Q: What is the target, and where is the site?

A: It is YafQ, a bacterial mRNA interferase. The site combines a loop and strand near the N terminus, neighbouring helices and a hairpin further along. Every structure and change in binding here is predicted, not measured.

Q: The target sequence is: MTSRSKLTPEVSKQFKKDLKRSRKQGRDITSLRTLMEKLTSQENLDSKYRDHALGGNWKGYRDCHVKPDWLLIYCISSLTIRFERLGSHSELFG
The starting antibody Fv is: VH: QVQLVQSGAEVKKPGSSVKVSCKASGGDFSTSLISWVRQAPGQGLEYLGYILVEFEITRYNQKFKGRVTITADKSTSTAYMELSSLRSEDTAVYYCARRNTLVDSTDHGEYWGQGTMVTVSS VL: DVVMTQSPLSLPVTLGQPASISCRSSQSYRDSDGNYYLYWFQQRPGQSPRRLIYKASNRDSGVPDRFSGSGSGTDFTLKISRVEAEDVGVYYCMQEGPYTNTFGQGTKLEIK

Computed backbone of the complex, before any changes:
């Protein structure tokens, strides 16, 4: 049997708040869902997502671009993926 | 608190499909991870898969070779598990279970439905 | 796939005495905080399963403190310090795995 390993998703309270804000801003939630599914399934990501490791105070976290200025911050352990933050560059880092 | 109420017992013929519902009340359905587990008579527990409700992200036990489909309807706070191409060995009680996906919540609870007996017989 | 092995499979216990159930996995997994993805469930006769312990050693809300979980690596234990009549049932360990979650075979606890 050939099955792909999948991660169990978790979210933070701040991610839930960030998501609510993104909905109010009219962001494309379908695009977010697509990216989260790819990450949960551990698929190779298209370069357009600009997936990369973060440093400094964010060591251990990754940044992935749902859109050019709509970022998804997450971290992966052996069996789980935690979605930590969601927002524009200024909202998350400003 | 969270309660899960499942649909009633079903008797099915081999080769058919069954769709079991799991209606949630209490808590926030959108932040739920709904799992499905079955138990054949006199046997142990066997995991089928889950759905992360907010984004409809699913994971399935590949033992079932794509026979299992898990869905959710946010407007009715109901999750569903459909098992196709039924065999006699699929005779079991099917349970849904819910946990909160918010890792920093004080709600660490896991809540189970009452179970749905599915009998597959010719 | 992860294989979960419980022992004993049948556990007759005198009321008021301790009980211990062992669970061994073929592989272990930890989250980013080092916690094991290991869980214990109780199923009383005729009832749905109920989770007792999450992440190897944390009691769920409402679970009596006579229940405790411990272990590391691939070896885990559920202990009941003083068995009560209401503890009759089948106990399962479960571990999350990369392909699916896997339950042990179950341990039937009975009062002798």
């Amino acid at each position: 049997m050939t099955s792909r390993s999948k991660l169990t998703p978790e979210v933070s309270k701040q991610f839930k708040k960030d998501l609510k804000r993104s909905r109010k801003q009219g962001r494309d939630i379908t695009s977010l869902r697509t990216l989260m599914e790819k990450l949960t399934s551990q698929e190779n990501l298209d370069s357009k997502y600009r997936d990369h490791a973060l440093g400094g105070n964010w060591k251990g976290y990754r940044d992935c671009h749902v859109k050019p200025d709509w970022l998804l911050i997450y971290c992966i352990s052996s069996l789980t993926i935690r979605f930590e933050r969601l927002g524009s560059h200024s909202e998350l880092f400003g | 608190q969270v309660q899960l109420v499942q649909s009633g017992a079903e008797v099915k013929k081999p080769g058919s499909s069954v769709k079991v519902s799991c209606k949630a009340s209490g808590g926030d359905f959108s932040t739920s991870l709904i799992s499905w587990v079955r138990q054949a008579p006199g046997q142990g527990l066997e995991y089928l898969g889950y759905i992360l409700v907010e984004f409809e992200i699913t994971r399935y036990n590949q033992k079932f070779k794509g026979r299992v489909t898990i869905t959710a309807d946010k407007s009715t706070s109901t999750a569903y598990m459909e098992l196709s191409s039924l065999r006699s060995e699929d005779t079991a009680v099917y349970y849904c279970a819910r946990r909160n996906t918010l890792v920093d919540s004080t709600d660490h609870g896991e809540y189970w439905g009452q179970g749905t007996m599915v009998t597959v017989s010719s | 796939d992860v294989v979960m092995t419980q022992s004993p499979l049948s556990l007759p216990v005198t009321l008021g005495q301790p009980a211990s159930i062992s669970c061994r996995s073929s592989q272990s997994y930890r989250d980013s905080d080092g916690n094991y993805y290991l869980y214990w469930f109780q199923q009383r006769p005729g009832q749905s399963p109920r989770r007792l312990i999450y992440k190897a050693s944390n009691r769920d809300s409402g679970v009596p403190d006579r229940f405790s979980g411990s272990g590391s690596g691939t070896d885990f234990t559920l202990k009941i310090s003083r068995v009560e009549a209401e503890d009759v049932g089948v106990y399962y360990c479960m571990q999350e795995g990369p392909y699916t979650n896997t339950f042990g075979q179950g341990t039937k606890l009975e009062i002798k």
How do we tell the residues apart?

A: HC and LC mark the binder's heavy and light chains, each numbered sequentially. Unprefixed residues are the target's. Each variant is built on and compared with the incumbent, the best design so far.

Q: Weaker or stronger: the binder with HC p.Asp28Asn and HC p.Tyr50Ala?

A: Weaker, by prediction, so the start stays. In CDR-H1, neutral HC Asn28 loses the salt bridge to Lys16. In CDR-H2, HC Tyr50 rests against Pro9 and hydrogen-bonds to the Leu7 backbone, while alanine does neither. Either loss could be responsible.

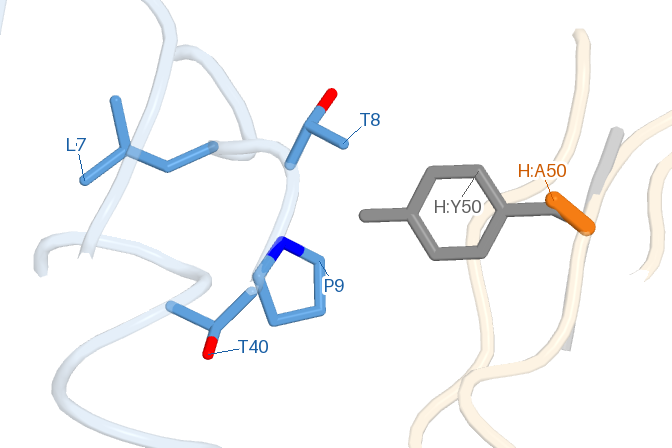
HC p.Tyr50Ala, with the old side chain gray, the new one orange, and target Leu7, Thr8, Pro9 and Thr40 blue. These views use one predicted model apiece and draw its polar contacts as dashes; only those that persist from model to model count as bonds in the text.

Q: Could LC p.Asp31Ile weaken the interaction with the target?

A: Unlikely; it is expected to stay similar, and the incumbent remains. This CDR-L1 aspartate only grazes Ser77, and isoleucine finds no lasting contact, so little seems at stake.

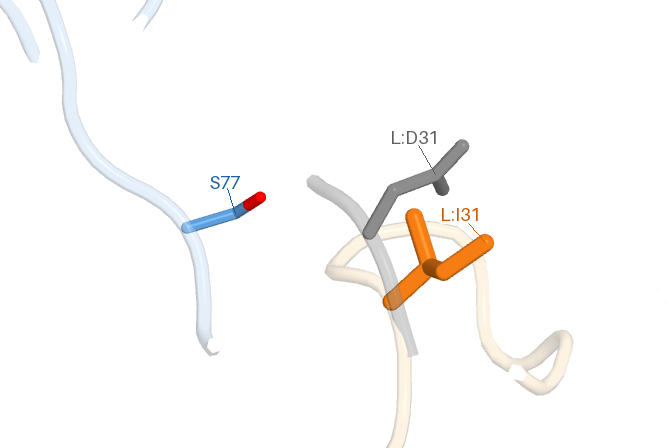
LC p.Asp31Ile beside target Ser77.

Q: Would the variant with HC p.Thr101Trp and LC p.Pro98Ser be a stronger or a weaker candidate?

A: Weaker, the prediction suggests, and it is dropped. In CDR-H3, HC Thr101 pairs backbone to backbone with Val11. In CDR-L3, LC Pro98 touches Leu79 and bonds through its backbone to Ser5 and Lys6. The variant docks differently: tryptophan lies against Lys16 and Leu19 with a backbone bond to Lys20, and the serine's backbone bonds to Arg82. Added bulk or lost proline rigidity might cause the shift.

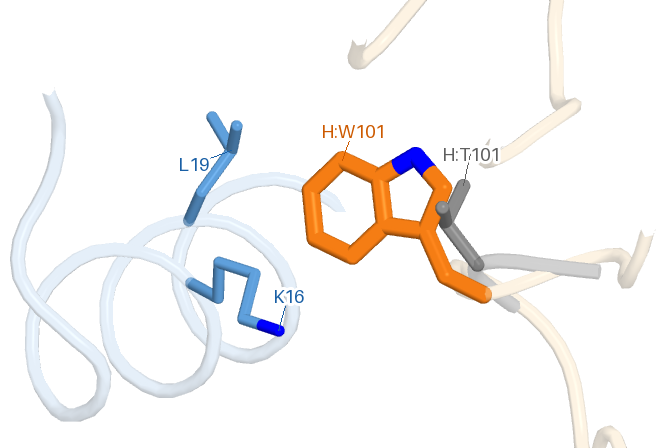
HC p.Thr101Trp near target Lys16 and Leu19, with the old binder laid onto the new pose.

Q: Weaker or stronger with HC p.Asp104Ile and LC p.Asp33Glu?

A: Far weaker, as computed; neither is kept. HC Asp104 in CDR-H3 sits against Ser12 and Lys13 and hydrogen-bonds to the Lys13 backbone, which an isoleucine side chain cannot do. LC Asp33 has no stable contact, so the HC replacement is the likelier cause, but the variant cannot be placed reliably enough to tell.

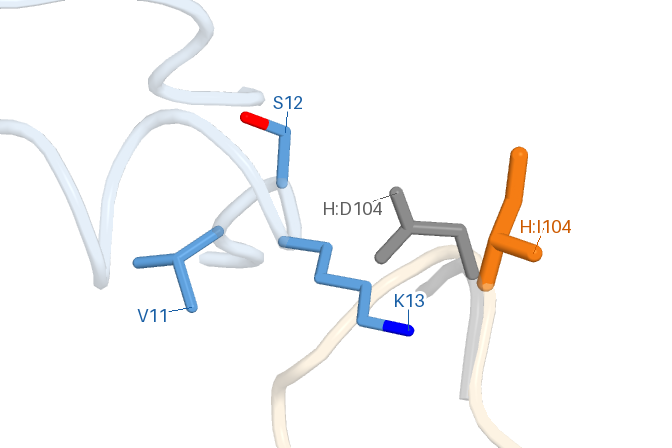
HC p.Asp104Ile with target Val11, Ser12 and Lys13.

Q: Could HC p.Thr106Asp with LC p.Ser32Asp weaken the interaction?

A: Unlikely; the pair is predicted to strengthen it, and this variant becomes the incumbent. LC Ser32 in CDR-L1 merely brushes Ser77 and Arg82, whereas aspartate settles against Ser77, hydrogen-bonding through both backbone and side chain. Nearby, LC Tyr37 moves its Ser77 bond to that residue's backbone and meets Ser78. HC position 106 makes no lasting contact either way, though its new charge may contribute.

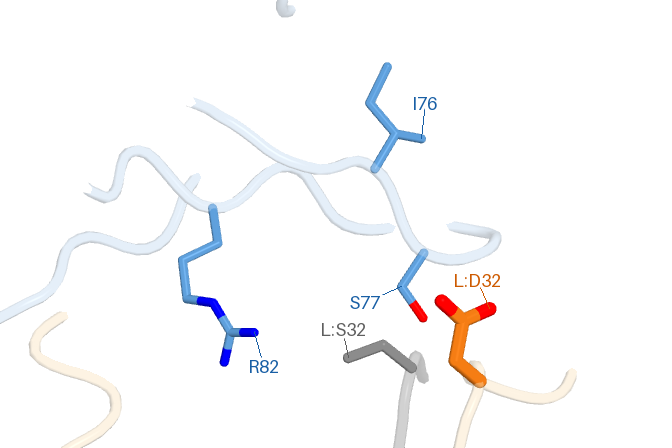
LC p.Ser32Asp with target Ile76, Ser77 and Arg82.

Q: Would HC p.Leu102Phe with LC p.Arg30Gly make a stronger or a weaker candidate?

A: A much weaker one, by prediction, so the incumbent holds. HC Leu102 fits against Val11 and Lys13, and the LC Arg30 backbone bonds to Ser78. No dependable arrangement emerges for the variant. The ring might crowd the strand, or glycine might loosen CDR-L1, but both are conjecture.

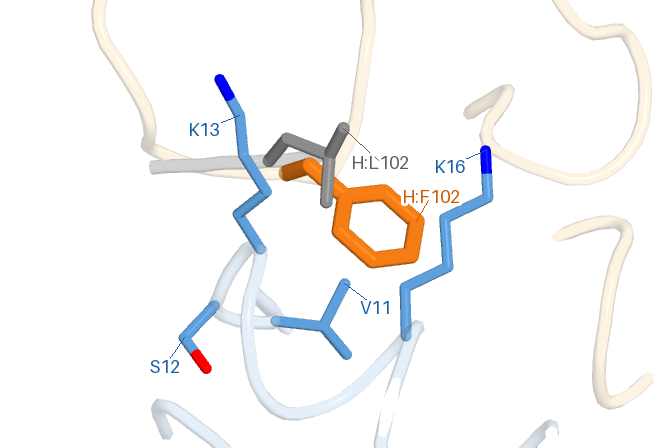
HC p.Leu102Phe with target Val11, Ser12, Lys13 and Lys16.

Q: Weaker or stronger: the binder with HC p.Thr31Asp and LC p.Arg30Thr?

A: Stronger, as modelled, and both carry forward. HC Thr31 in CDR-H1 already touches Lys16; aspartate keeps that contact and adds a salt bridge, giving the lysine a second acidic partner alongside HC Asp28. LC Thr30 preserves the backbone bond to Ser78, although LC Tyr37 lets go of Ser77 and Ser78. The charge pairing plausibly explains the gain, but is not tested alone.

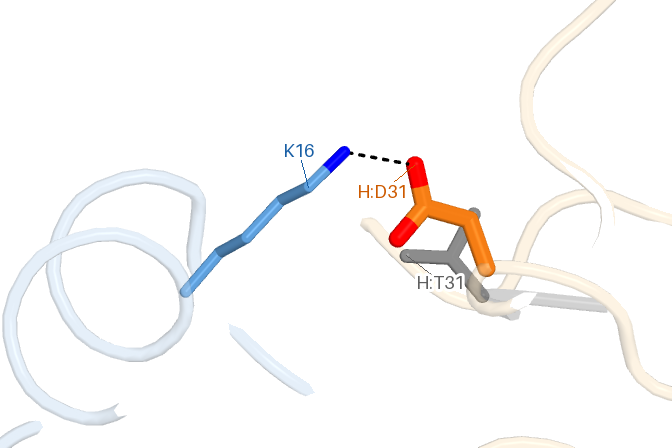
HC p.Thr31Asp beside target Lys16.

Q: Could HC p.Leu52Phe weaken the interaction?

A: Unlikely; it is expected to strengthen it, and it joins the incumbent. Leucine at this CDR-H2 position contacts Pro9, while phenylalanine reaches both Pro9 and Val11. Framework HC Gln62 also picks up Ser3. This lone replacement earns the credit, probably because the broader ring covers more of the strand's nonpolar face.

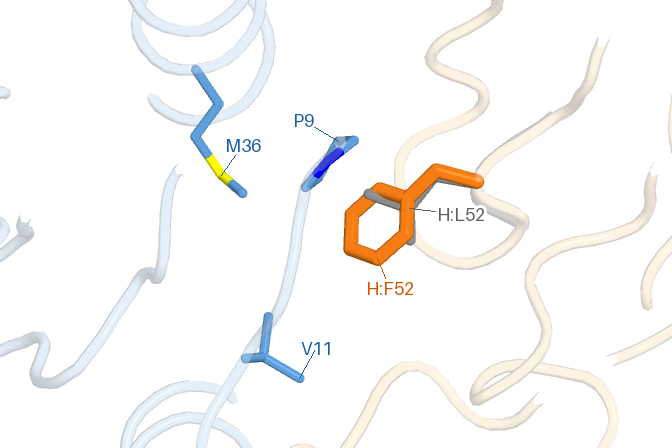
HC p.Leu52Phe with target Pro9, Val11 and Met36.

Q: Would the variant with HC p.Arg59Thr and LC p.Asp32Asn be stronger or weaker?

A: Neither; it is computed to be equivalent and is not adopted. Threonine in CDR-H2 still touches Lys6 but loses arginine's bond to its backbone. LC Asn32 keeps the Ser77 contacts and adds hydrogen bonds to Ser77 and the Ile76 backbone. Loss and gain may cancel, or both may be minor.

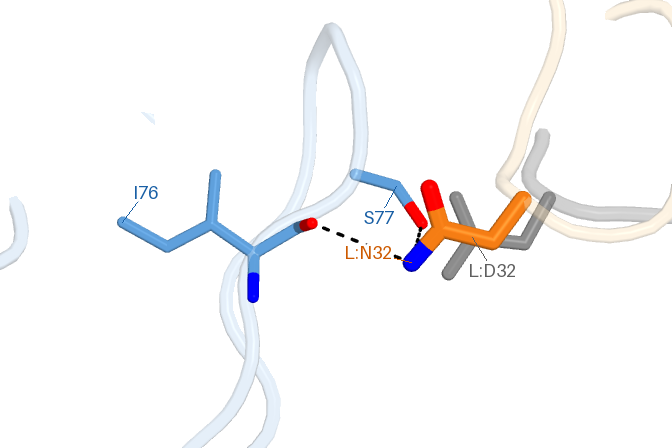
LC p.Asp32Asn beside target Ile76 and Ser77.

Q: Weaker or stronger with HC p.Phe55Met?

A: Neither, by prediction, so phenylalanine stays. Its ring extends from CDR-H2 to Phe15, Leu19, Leu32, Arg33 and Met36 on the helices. Methionine keeps the last three and adds a backbone bond to Arg33, while HC Ser30 bonds to Lys16 and HC Arg59 to Thr8. A flexible hydrophobic side chain apparently serves too, perhaps helped by those bonds.

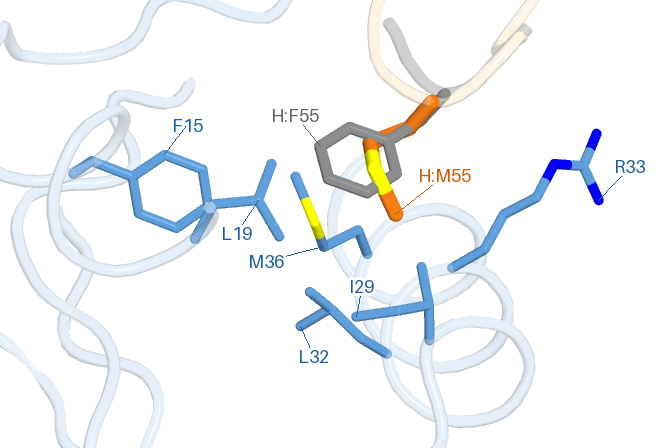
HC p.Phe55Met among target Phe15, Leu19, Ile29, Leu32, Arg33 and Met36.

Q: Could HC p.Thr101Phe weaken the interaction?

A: Yes, it is predicted to, and threonine stays. The backbone pairing with Val11 survives, and the ring adds contact with that valine. Elsewhere, contacts with Thr40 and Ser12 appear and one with Ser3 goes. These changes do not explain the decline, though with the tryptophan variant it suggests that large rings fit poorly here.

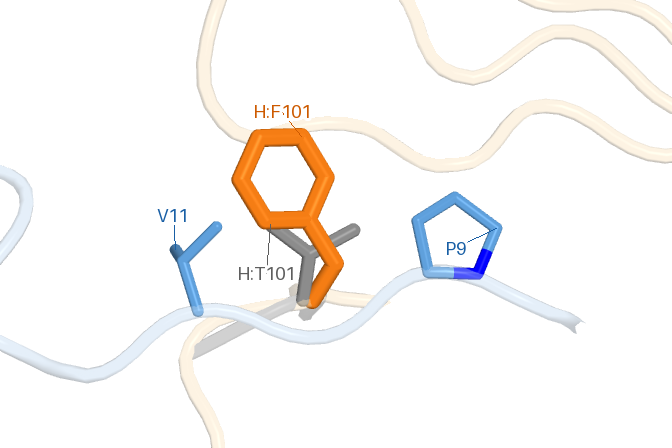
HC p.Thr101Phe with target Pro9 and Val11.

Q: Would HC p.Thr101Val with LC p.Thr30Pro give a stronger or a weaker candidate?

A: Neither; modelled binding is about the same, leaving the incumbent in place. Valine, close to threonine in size, keeps the pairing with Val11, so the hydroxyl seems dispensable. Proline keeps the backbone bond to Ser78, as arginine and threonine do at that LC position.

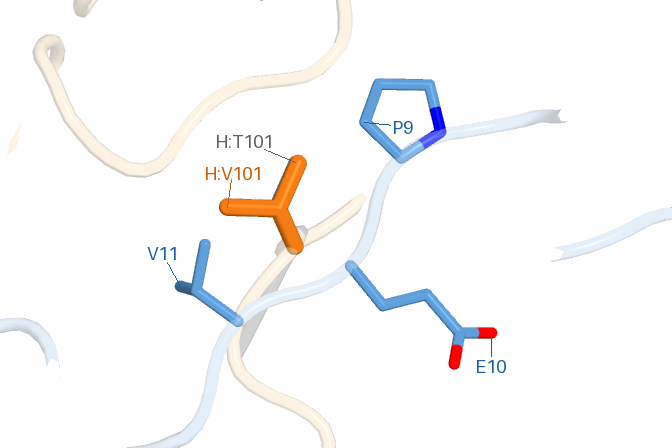
HC p.Thr101Val with target Pro9, Glu10 and Val11.

Q: Weaker or stronger: the binder with HC p.Phe52Leu and LC p.Gly97Phe?

A: Far weaker, as computed, and it is set aside. Returning to leucine gives up the Val11 contact and undoes an earlier gain. In CDR-L3, LC Phe97 hardly reaches Leu79, just like glycine, while neighbouring LC Pro98 and HC Arg59 both lose their bonds to the Lys6 backbone. Bulk in place of glycine may distort the loop and add to the cost.

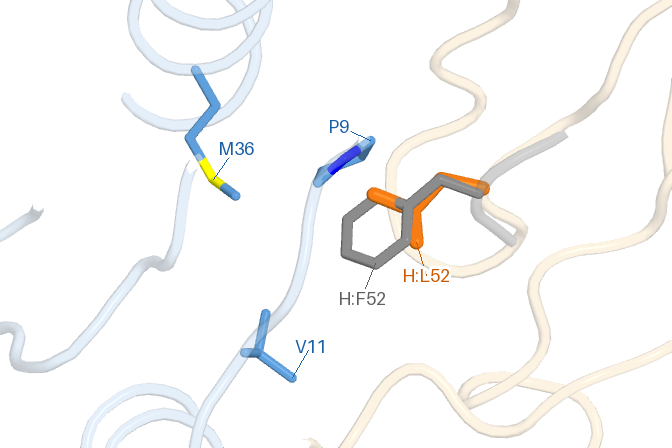
HC p.Phe52Leu with target Pro9, Val11 and Met36.

Q: Could HC p.Arg59Tyr with HC p.Val103Tyr weaken the interaction?

A: Unlikely; predicted binding stays similar, and neither is adopted. HC Val103 lies against Glu10 and Arg82 and pairs with the Val11 backbone. Tyrosine retains all that, spreads over Val11 and Ser12, and hydrogen-bonds to Glu84. HC Tyr59 still touches Lys6, but HC positions 58 and 59 lose their hydrogen bonds to it, possibly offsetting any benefit.

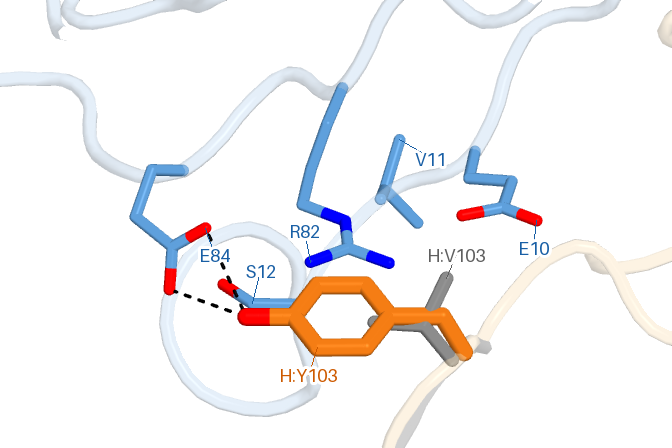
HC p.Val103Tyr with target Glu10, Val11, Ser12, Arg82 and Glu84.

Q: Would the variant with HC p.Asp104Trp and LC p.Gly97Val be stronger or weaker?

A: Weaker, the prediction indicates, so it is not kept. Tryptophan gives up aspartate's hold on Ser12 and Lys13 and only skims Arg82. LC Val97 remains at the fringe of Leu79. Losing the Lys13 backbone bond is a plausible cause, but replacing glycine may also matter.

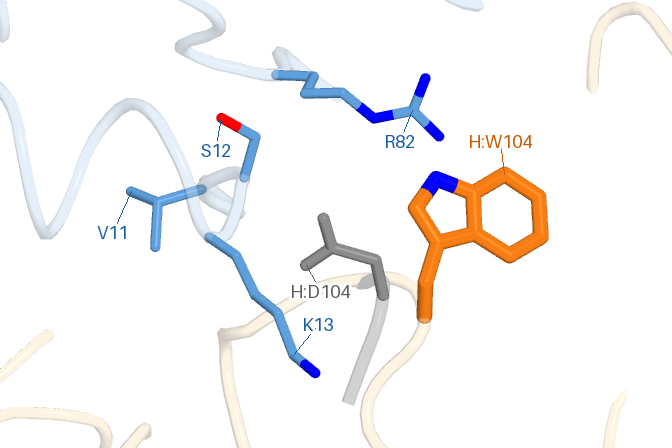
HC p.Asp104Trp with target Val11, Ser12, Lys13 and Arg82.

Q: Which design is best overall?

A: The one carrying HC p.Thr31Asp, HC p.Leu52Phe, HC p.Thr106Asp, LC p.Arg30Thr and LC p.Ser32Asp. Its predicted binding is far better than the start's, and its interface is modelled with confidence.
Its sequence is: VH: QVQLVQSGAEVKKPGSSVKVSCKASGGDFSDSLISWVRQAPGQGLEYLGYIFVEFEITRYNQKFKGRVTITADKSTSTAYMELSSLRSEDTAVYYCARRNTLVDSDDHGEYWGQGTMVTVSS VL: DVVMTQSPLSLPVTLGQPASISCRSSQSYTDDDGNYYLYWFQQRPGQSPRRLIYKASNRDSGVPDRFSGSGSGTDFTLKISRVEAEDVGVYYCMQEGPYTNTFGQGTKLEIK

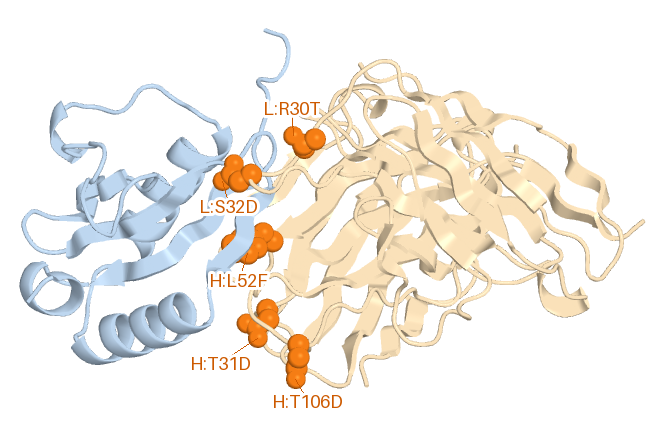
The final complex, with the target pale blue, the binder pale orange and side chains that differ from the start as orange spheres.

Q: What does this target want from a binder?

A: The predictions favor CDR-H3 backbone pairing with Val11, using compact threonine or valine at HC 101 and valine or tyrosine at HC 103. They favor phenylalanine over leucine at HC 52 to cover Pro9 and Val11, and accept phenylalanine or methionine at HC 55 against the helices.

Less certainly, since the evidence comes from paired replacements, they favor aspartates at HC 28 and 31 around Lys16, HC Tyr50 against Pro9, HC Leu102 against Val11, and HC Asp104 at the Lys13 backbone. At the hairpin, they favor aspartate or asparagine at LC 32 for Ser77, and a backbone bond from LC 30 to Ser78.

They disfavor large aromatic side chains at HC 101. With the same caution about pairs, they also argue against glycine at LC 30 and against replacing LC Gly97 or LC Pro98.